# Reviewing a minibinder against a DinB family protein

The target is a DinB family protein, possibly a single domain of it. Its site combines helical surface with neighboring loops and presents aromatic, small and charged side chains. The binder is a 68-residue minibinder. All structures and binding effects described here are computed estimates, and none has been tested by experiment.

Target sequence: MTTTEPTTEPTTEATTKPLTGERADLLETLAKHRHFLRFTTRDLTDEQAGLRTTVSELCLGGLIKHTAAAERNWTDFIVNGPSAMGDFTAMTEADWARRADEFKMLPGETLAGVLDDYAEVARRTEELIAALPDLGAAHPLPKAPWFEADTEWSARRVLLHVIAETAQHAGHADIIREALDGAKSMG

Starting binder sequence: SDEEEERLRKAVIFIRLYAKYMGDVLSPRFVRFVARAFDVDEDEVRRVARDIADELADEGITPDVYLP

Modelled complex:
């Protein structure tokens, strides 16, 4: 009668059951699109990850960097509300330049390094979603021209946004990769 | 007044950086946002935004930042 003690930690008994329902659907969908995005970078060098291969200035490594940062920032918003994103009206030129650098492979950065960071972000998101008391808990959006005024987003709505953004960038990355060497994600 | 001038100066800085990095500062939604956020007259915001957009277009400056 070996009983693996599946979870002796007091907080984990709910997690010994298979995750089903809405949380499972959200996490599985997000993981699928993270996979498609990461897959576009397979077999590439650091130099190739930073190349501009289309009329767009986007590159594959930069898309990984940006998507990781966006997921991190939105999950911070789930926990801490709009203060996690700062005051967009007070951003300095240096702040804006740092956001632009998010889309580029900078000197000293490697594709492996940005992929490792993305994997860590992914693990933290999965832990957060599994542990949240209520996916319906909401915070006001930060003030910004691209957000509707007086709007709140629940954790559920944030995750839908992150899924959509990840899928959008996976589509961008698929075209960028195809332009580089003909490789396709869905093949 | 000095307070009105300071609020407008801050709005101009924001509009210029937004135009440089995001692009469109002429939409009614953007203009209304700035007017409210900085407590500045909406017609003044629109006038300044138009001047800034024209200046940057003449310089060939295009946005570099994508936001979620």
């Amino acid at each position: 009668m070996t009983t693996t003690e599946p979870t002796t930690e007091p907080t984990t008994e709910a997690t010994t059951k298979p995750l089903t329902g809405e949380r499972a659907d959200l996490l599985e969908t997000l993981a699928k699109h993270r996979h498609f995005l990461r897959f576009t970078t397979r077999d590439l060098t650091d130099e190739q990850a930073g190349l501009r291969t289309t009329v767009s200035e986007l590159c594959l490594g930069g898309l990984i960097k940006h998507t990781a940062a966006a997921e991190r920032n939105w999950t911070d918003f789930i926990v801490n509300g709009p203060s996690a994103m700062g005051d967009f009206t007070a951003m300095t030129e240096a702040d804006w330049a740092r956001r632009a650098d998010e889309f580029k492979m900078l000197p000293g950065e490697t594709l492996a390094g940005v992929l490792d960071d993305y994997a860590e972000v992914a693990r933290r998101t999965e832990e957060l979603i599994a542990a949240l008391p209520d996916l319906g808990a909401a915070h006001p959006l930060p003030k910004a021209p691209w957000f509707e005024a007086d709007t709140e987003w629940s954790a559920r709505r944030v995750l839908l946004h992150v899924i959509a953004e990840t899928a959008q960038h996976a589509g961008h990355a698929d075209i960028i990769r195809e332009a580089l060497d003909g490789a396709k994600s869905m093949g | 007044s000095d307070e009105e001038e300071e609020r407008l100066r801050k709005a101009v800085i924001f509009i210029r950086l937004y135009a440089k990095y995001m692009g469109d500062v002429l939409s009614p939604r953007f203009v209304r946002f700035v007017a409210r956020a900085f407590d500045v007259d909406e017609d003044e915001v629109r006038r300044v935004a138009r001047d800034i957009a024209d200046e940057l277009a003449d310089e060939g400056i295009t946005p570099d930042v994508y936001l979620p």

Every substitution is in the binder, and each mutant is built from and compared with the best design so far.

## 1. Leu17Met and Tyr21Arg

In the binder's first helix, Leu17 rests against target Thr92, Glu93 and Trp96, while Tyr21 covers target Trp96, Ala97 and Ala100. Replacing them with methionine and arginine is predicted to destabilize the complex.

Met17 misses target Thr92, and Arg21 keeps only Trp96, although binder Pro68 now meets target Trp146. Uncovering the nonpolar alanines may be costly, but the two substitutions cannot be judged separately.

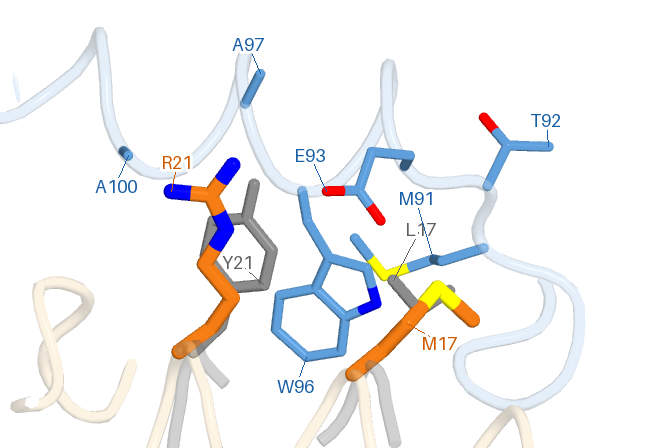
Leu17Met and Tyr21Arg near target Thr92, Glu93, Trp96, Ala97 and Ala100, with old side chains in gray, new ones in orange and target residues in blue. These views use one predicted model apiece and draw its polar contacts as dashes; the text counts only contacts that most of the models share.

## 2. Leu17Lys

This mutant puts a positive charge in place of the leucine that touches target Thr92, Glu93 and Trp96. Predicted affinity falls.

Lys17 stays against target Trp96 and hydrogen-bonds to the Met91 backbone, but forms no salt bridge with Glu93. Binder Tyr21 gains a hydrogen bond to that glutamate, while binder Arg29 loses its bonds to the backbone of target Pro145 and Phe147. The new polar contacts probably do not repay the loss of leucine's compact nonpolar fit.

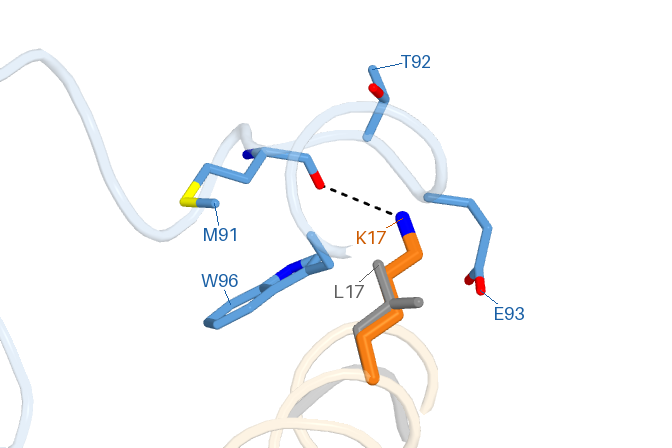
Leu17Lys beside target Met91, Thr92, Glu93 and Trp96.

## 3. Phe38Ile

Phe38, in the binder's second helix, lies against target Thr89. With isoleucine there, the modelled interaction gets much weaker.

Ile38 still reaches the threonine, and binder Leu17 loses touch with target Thr92. These small changes hardly explain so large an effect. The flat ring may also support the binder's own fold.

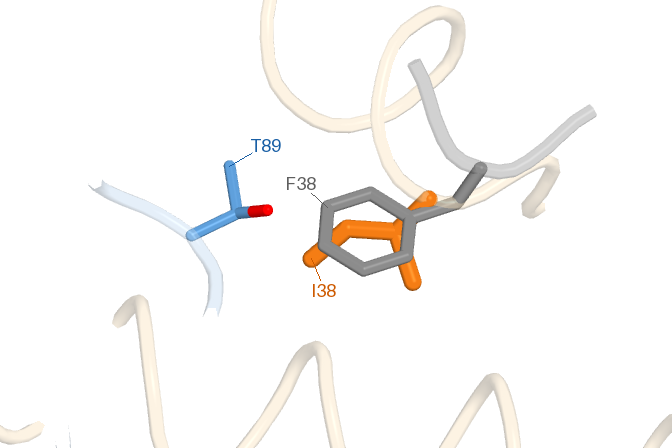
Phe38Ile next to target Thr89.

## 4. Leu17Phe and Tyr21Val

Leu17 and Tyr21 share target Trp96 and cover the surface from Thr92 to Ala100. Enlarging the first and shrinking the second is computed to be highly unfavorable.

The mutant cannot be placed reliably on the target, so its contacts are unknown. Crowding at position 17 and a gap at position 21 are both plausible.

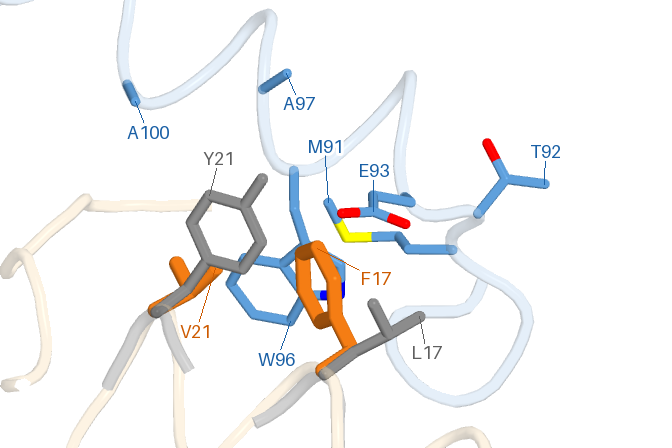
Leu17Phe and Tyr21Val laid onto the earlier design's pose, near target Thr92, Glu93, Trp96, Ala97 and Ala100.

## 5. Pro68Phe

The binder's last residue, Pro68, only grazes target His66 and Glu165. Changing it to phenylalanine is predicted to stabilize the complex, and this mutant becomes the best design so far.

Phe68 nestles among target Phe88, Met91, Trp96, Arg99 and Trp146. Its ring likely fills a largely nonpolar hollow that proline leaves unused, tying the binder's tail to both tryptophans.

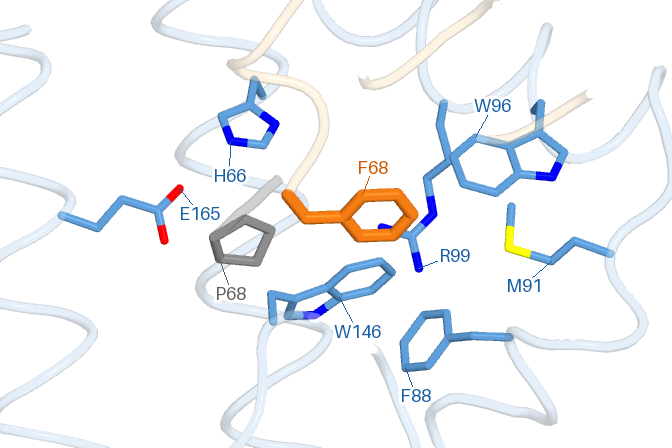
Pro68Phe with target His66, Phe88, Met91, Trp96, Arg99, Trp146 and Glu165.

## 6. Thr62Lys and Leu67Ser

Both positions lie in the binder's C-terminal loop. Thr62 has no lasting target contact, while Leu67 now leans on target Trp96, Ala100 and Phe103. Predicted affinity rises, and both substitutions are carried forward alongside Phe68.

Ser67 hydrogen-bonds to target His66, and Lys62 just brushes target Glu57. Binder Asp64 gains a salt bridge with target Lys104, and binder Tyr21 now contacts and hydrogen-bonds to target Glu93. Binder Met22 leaves target Trp146. The tail may settle into a position with better polar pairing, though neither substitution can be credited alone.

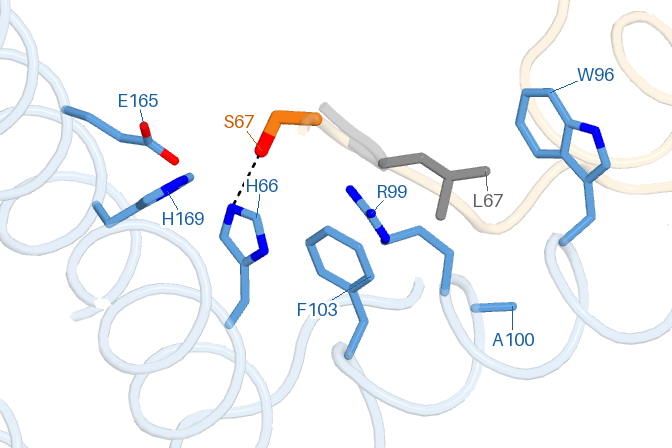
Leu67Ser with target His66, Trp96, Ala100 and Phe103 among the surrounding residues.

## 7. Val65Phe

Val65, in the same loop, sits against target Trp96, Arg99 and Ala100. The phenylalanine mutant ranks far lower.

Phe65 keeps those neighbors and adds target Phe103, and binder Met22 returns to target Trp146. However, binder Asp64 loses its salt bridge with target Lys104, and binder Tyr21 parts from target Glu93. The extra bulk probably displaces neighboring residues, at a cost greater than the added contact is worth.

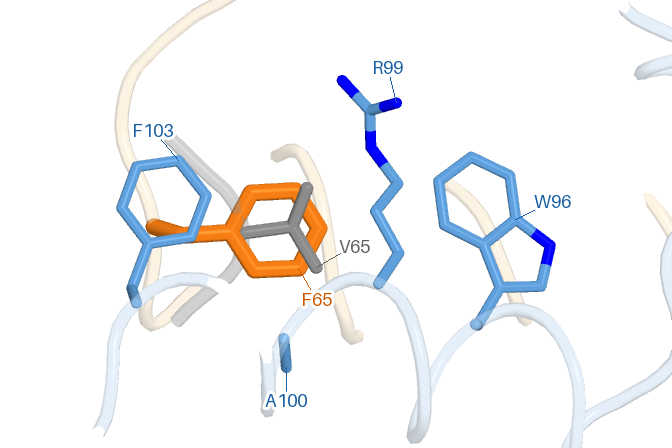
Val65Phe against target Trp96, Arg99, Ala100 and Phe103.

## 8. Phe33His and Phe38His

In the second helix, Phe33 spans target Thr89, Lys143, Ala144 and Pro145, and Phe38 also touches Thr89. With histidine at both positions, the modelled interaction gets weaker.

His33 keeps the stretch from target Lys143 to Pro145 but loses Thr89, and His38 has no stable partner. Smaller, more polar rings seem to cover the threonine poorly, although each one's share of the loss is unknown.

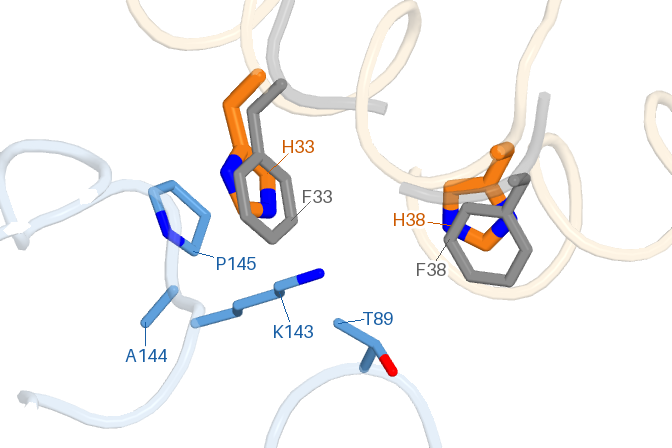
Phe33His and Phe38His near target Thr89, Lys143, Ala144 and Pro145.

## 9. Val65Ile and Ser67Phe

Val65 touches target Trp96, Arg99 and Ala100, and Ser67 hydrogen-bonds to target His66. Making both larger is computed to be unfavorable.

Ile65 extends to target Phe103, but Phe67 finds no steady partner to replace the hydrogen bond. Binder Met22 regains target Trp146, while binder Phe68 slips off target Trp96. Binder Leu17 also loses target Thr92, and binder Tyr21 its hydrogen bond to target Glu93. Added bulk in the tail may again disturb the fit.

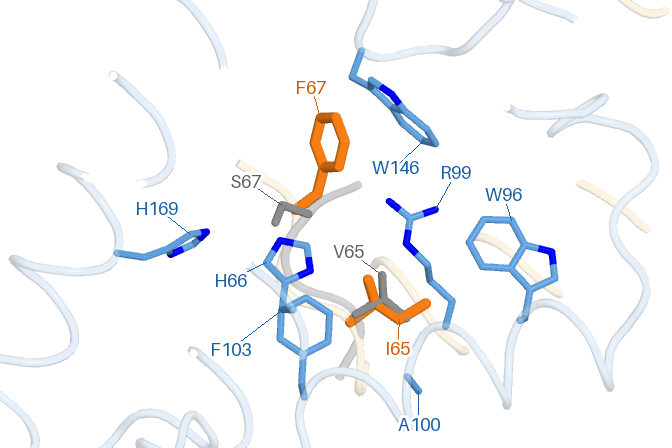
Val65Ile and Ser67Phe near target His66, Trp96, Arg99, Ala100 and Phe103.

## 10. Leu17Ala and Phe38Trp

This mutant trims the leucine lying on target Thr92, Glu93 and Trp96 and enlarges the ring beside target Thr89. It is predicted to destabilize the complex greatly.

Ala17 reaches only target Trp96, and Trp38 adds no new partner. In the binder's tail, Ser67 gains a hydrogen bond to target His169, but Asp64 approaches the like-charged target Glu57. Binder Val65 loses target Trp96, and binder Phe68 loses target Met91. Thinner packing and charge repulsion could both contribute, and either substitution could be responsible.

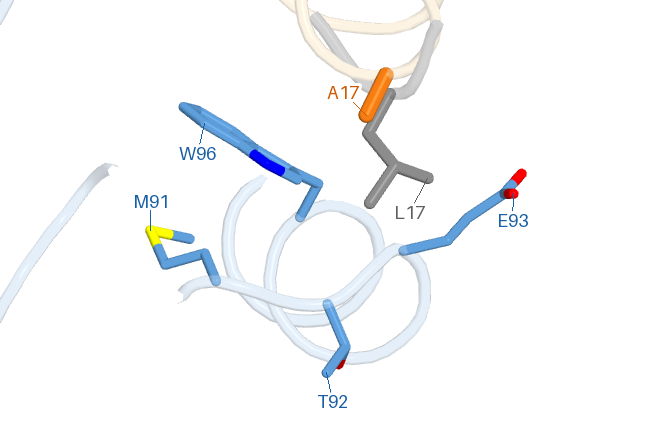
Leu17Ala beside target Met91, Thr92, Glu93 and Trp96.

## 11. Pro63Ala

Pro63 sits in the binder's C-terminal loop with no persistent target contact. With alanine in its place, predicted affinity falls sharply.

Ala63 makes no steady contact either, yet binder Leu17 loses target Thr92 and binder Tyr21 loses target Glu93, while binder Met22 regains target Trp146. Direct contacts do not explain this result. Proline restricts the backbone and may hold the tail in a shape suited to the site.

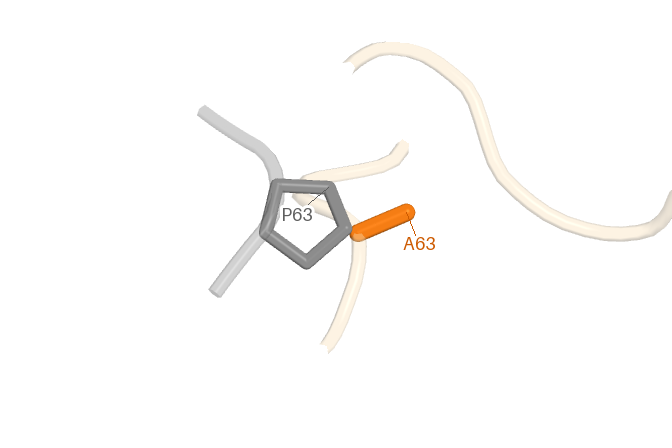
Pro63Ala, with no target residue close enough to be drawn.

## 12. Tyr18Gly

Tyr18, in the first helix, bridges target Trp96, Pro145 and Trp146. Removing its side chain makes the modelled interaction far weaker.

Gly18 holds no target contact. Binder Arg29 loses its hydrogen bond to the target Pro145 backbone, binder Phe68 loses target Phe88, and binder Leu17 loses target Thr92. Binder Met22 reaches target Trp146, but this appears a poor replacement for the ring. Glycine may also loosen the helix.

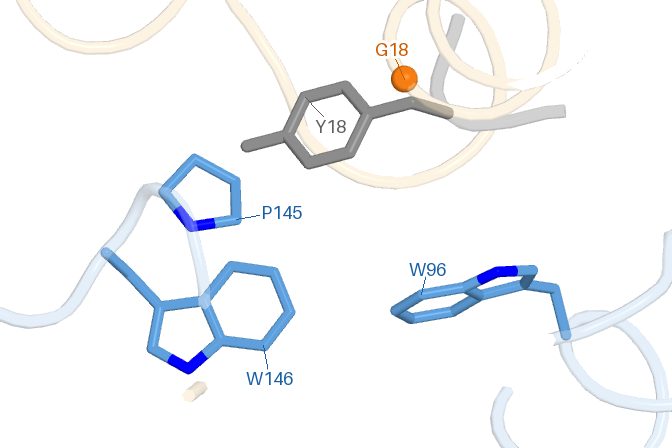
Tyr18Gly near target Trp96, Pro145 and Trp146.

## 13. Phe33Met and Phe68Ala

Phe33 covers target Thr89 and Lys143 through Pro145, while Phe68 occupies the hollow lined by target Phe88, Met91, Trp96, Arg99 and Trp146. This mutant ranks much lower.

Met33 shifts to target Pro145 and Trp146, and Ala68 has no lasting contact. Binder Phe14 gains target Trp96, but binder Tyr18 and Arg29 both lose their hold on target Pro145. Emptying the hollow is a likely cost, though the methionine may add to it.

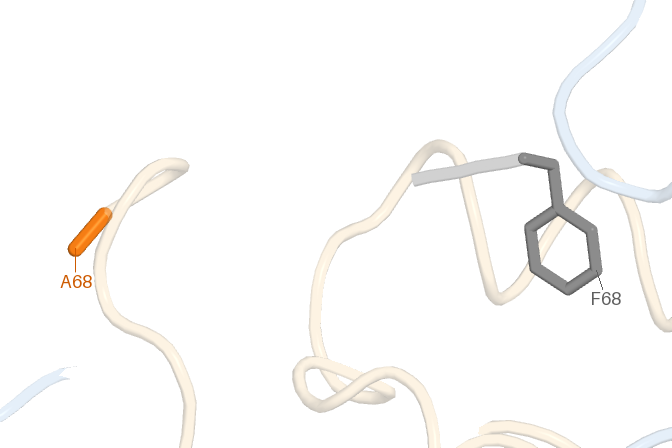
Phe68Ala with the old binder laid onto the new pose, where no target residue is close enough to be drawn.

## 14. Ser67His and Phe68Ala

Ser67 bonds to target His66, next to the Phe68 ring that reaches target Trp96 and Trp146. Substituting histidine and alanine is computed to be strongly unfavorable.

His67 turns to target Trp146, while Ala68 only skims target His66, His161 and Glu165. Binder Met22 also meets target Trp146, and binder Val65 loses target Trp96. A ring at position 67 apparently cannot stand in for one at 68, in keeping with the predicted gain from Pro68Phe alone.

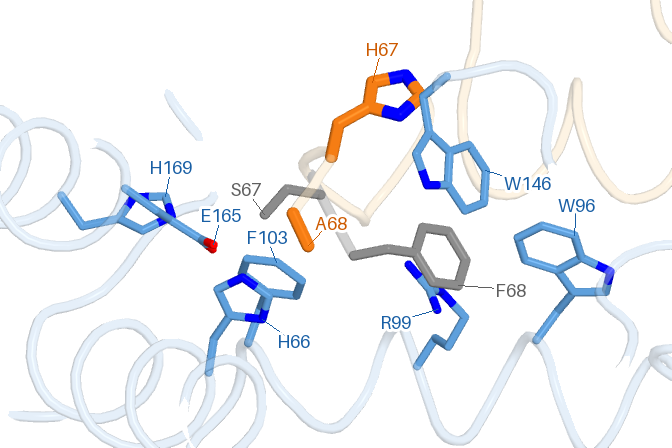
Ser67His and Phe68Ala near target His66, Trp96, Trp146 and Glu165.

## 15. Phe33Tyr

This substitution adds a hydroxyl to the ring lying on target Thr89, Lys143, Ala144 and Pro145. Predicted affinity drops.

Tyr33 keeps the same neighbors, so the contacts offer no explanation. Its hydroxyl gains no hydrogen bond to the target and may be costly to shield from water.

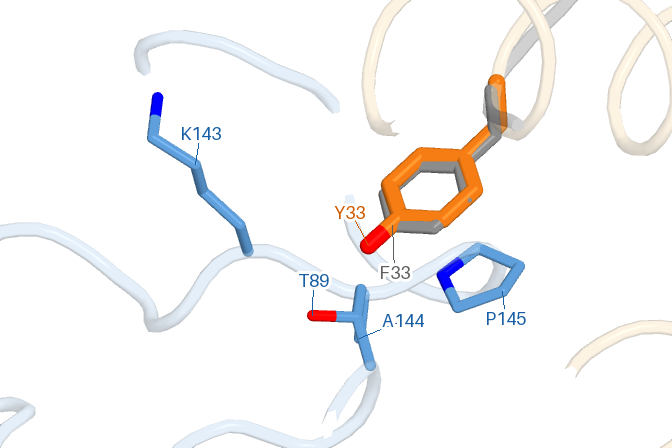
Phe33Tyr against target Thr89, Lys143, Ala144 and Pro145.

## The resulting design

The best design overall is mutant 6, which carries Thr62Lys, Leu67Ser and Pro68Phe. It ranks far higher than the start, and its interface is predicted with confidence.

Final binder sequence: SDEEEERLRKAVIFIRLYAKYMGDVLSPRFVRFVARAFDVDEDEVRRVARDIADELADEGIKPDVYSF

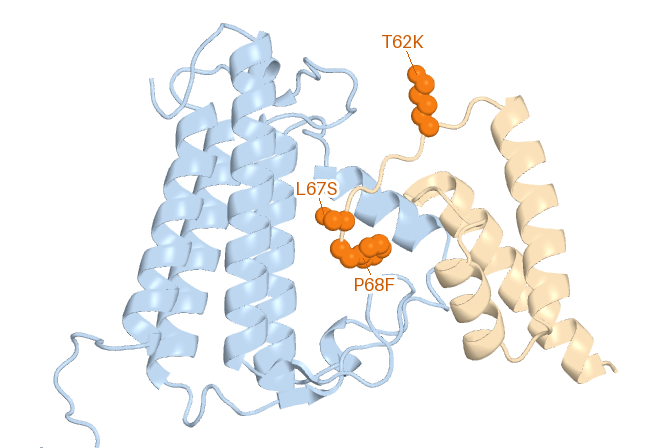
The whole final complex, with the target in pale blue, the binder in pale orange and side chains that differ from the start as orange spheres.

## What this target wants

The predictions favor nonpolar cover around target Trp96. The binder supplies it with leucine at 17, tyrosines at 18 and 21, methionine at 22 and a compact valine at 65. Phenylalanine at 68, reaching toward target Phe88, Met91 and Trp146, gives the only predicted gain traced to a single substitution. Around target Thr89 and Pro145, the modelled interface uses binder phenylalanines 14, 30, 33 and 38, and no replacement tried at 33 or 38 ranks as high.

Polar pairs complete the predicted interface. Binder Lys20 and Tyr21 engage target Glu93, and binder Arg29 pairs with target Glu148 and the nearby backbone. In the tail, binder Asp64 meets target Lys104, binder Tyr66 bonds to the target Glu57 backbone, and a small serine at 67 bonds to target His66. Of these binder residues, Lys20, Arg29, Asp64 and Tyr66 are never varied, so their roles rest on modelled contacts alone.

The predictions argue against a positive charge at binder position 17, extra bulk at 65, more polar rings at 33, and removing the rings at 18, 38 or 68. They also favor keeping Pro63, although it has no steady contact with the target.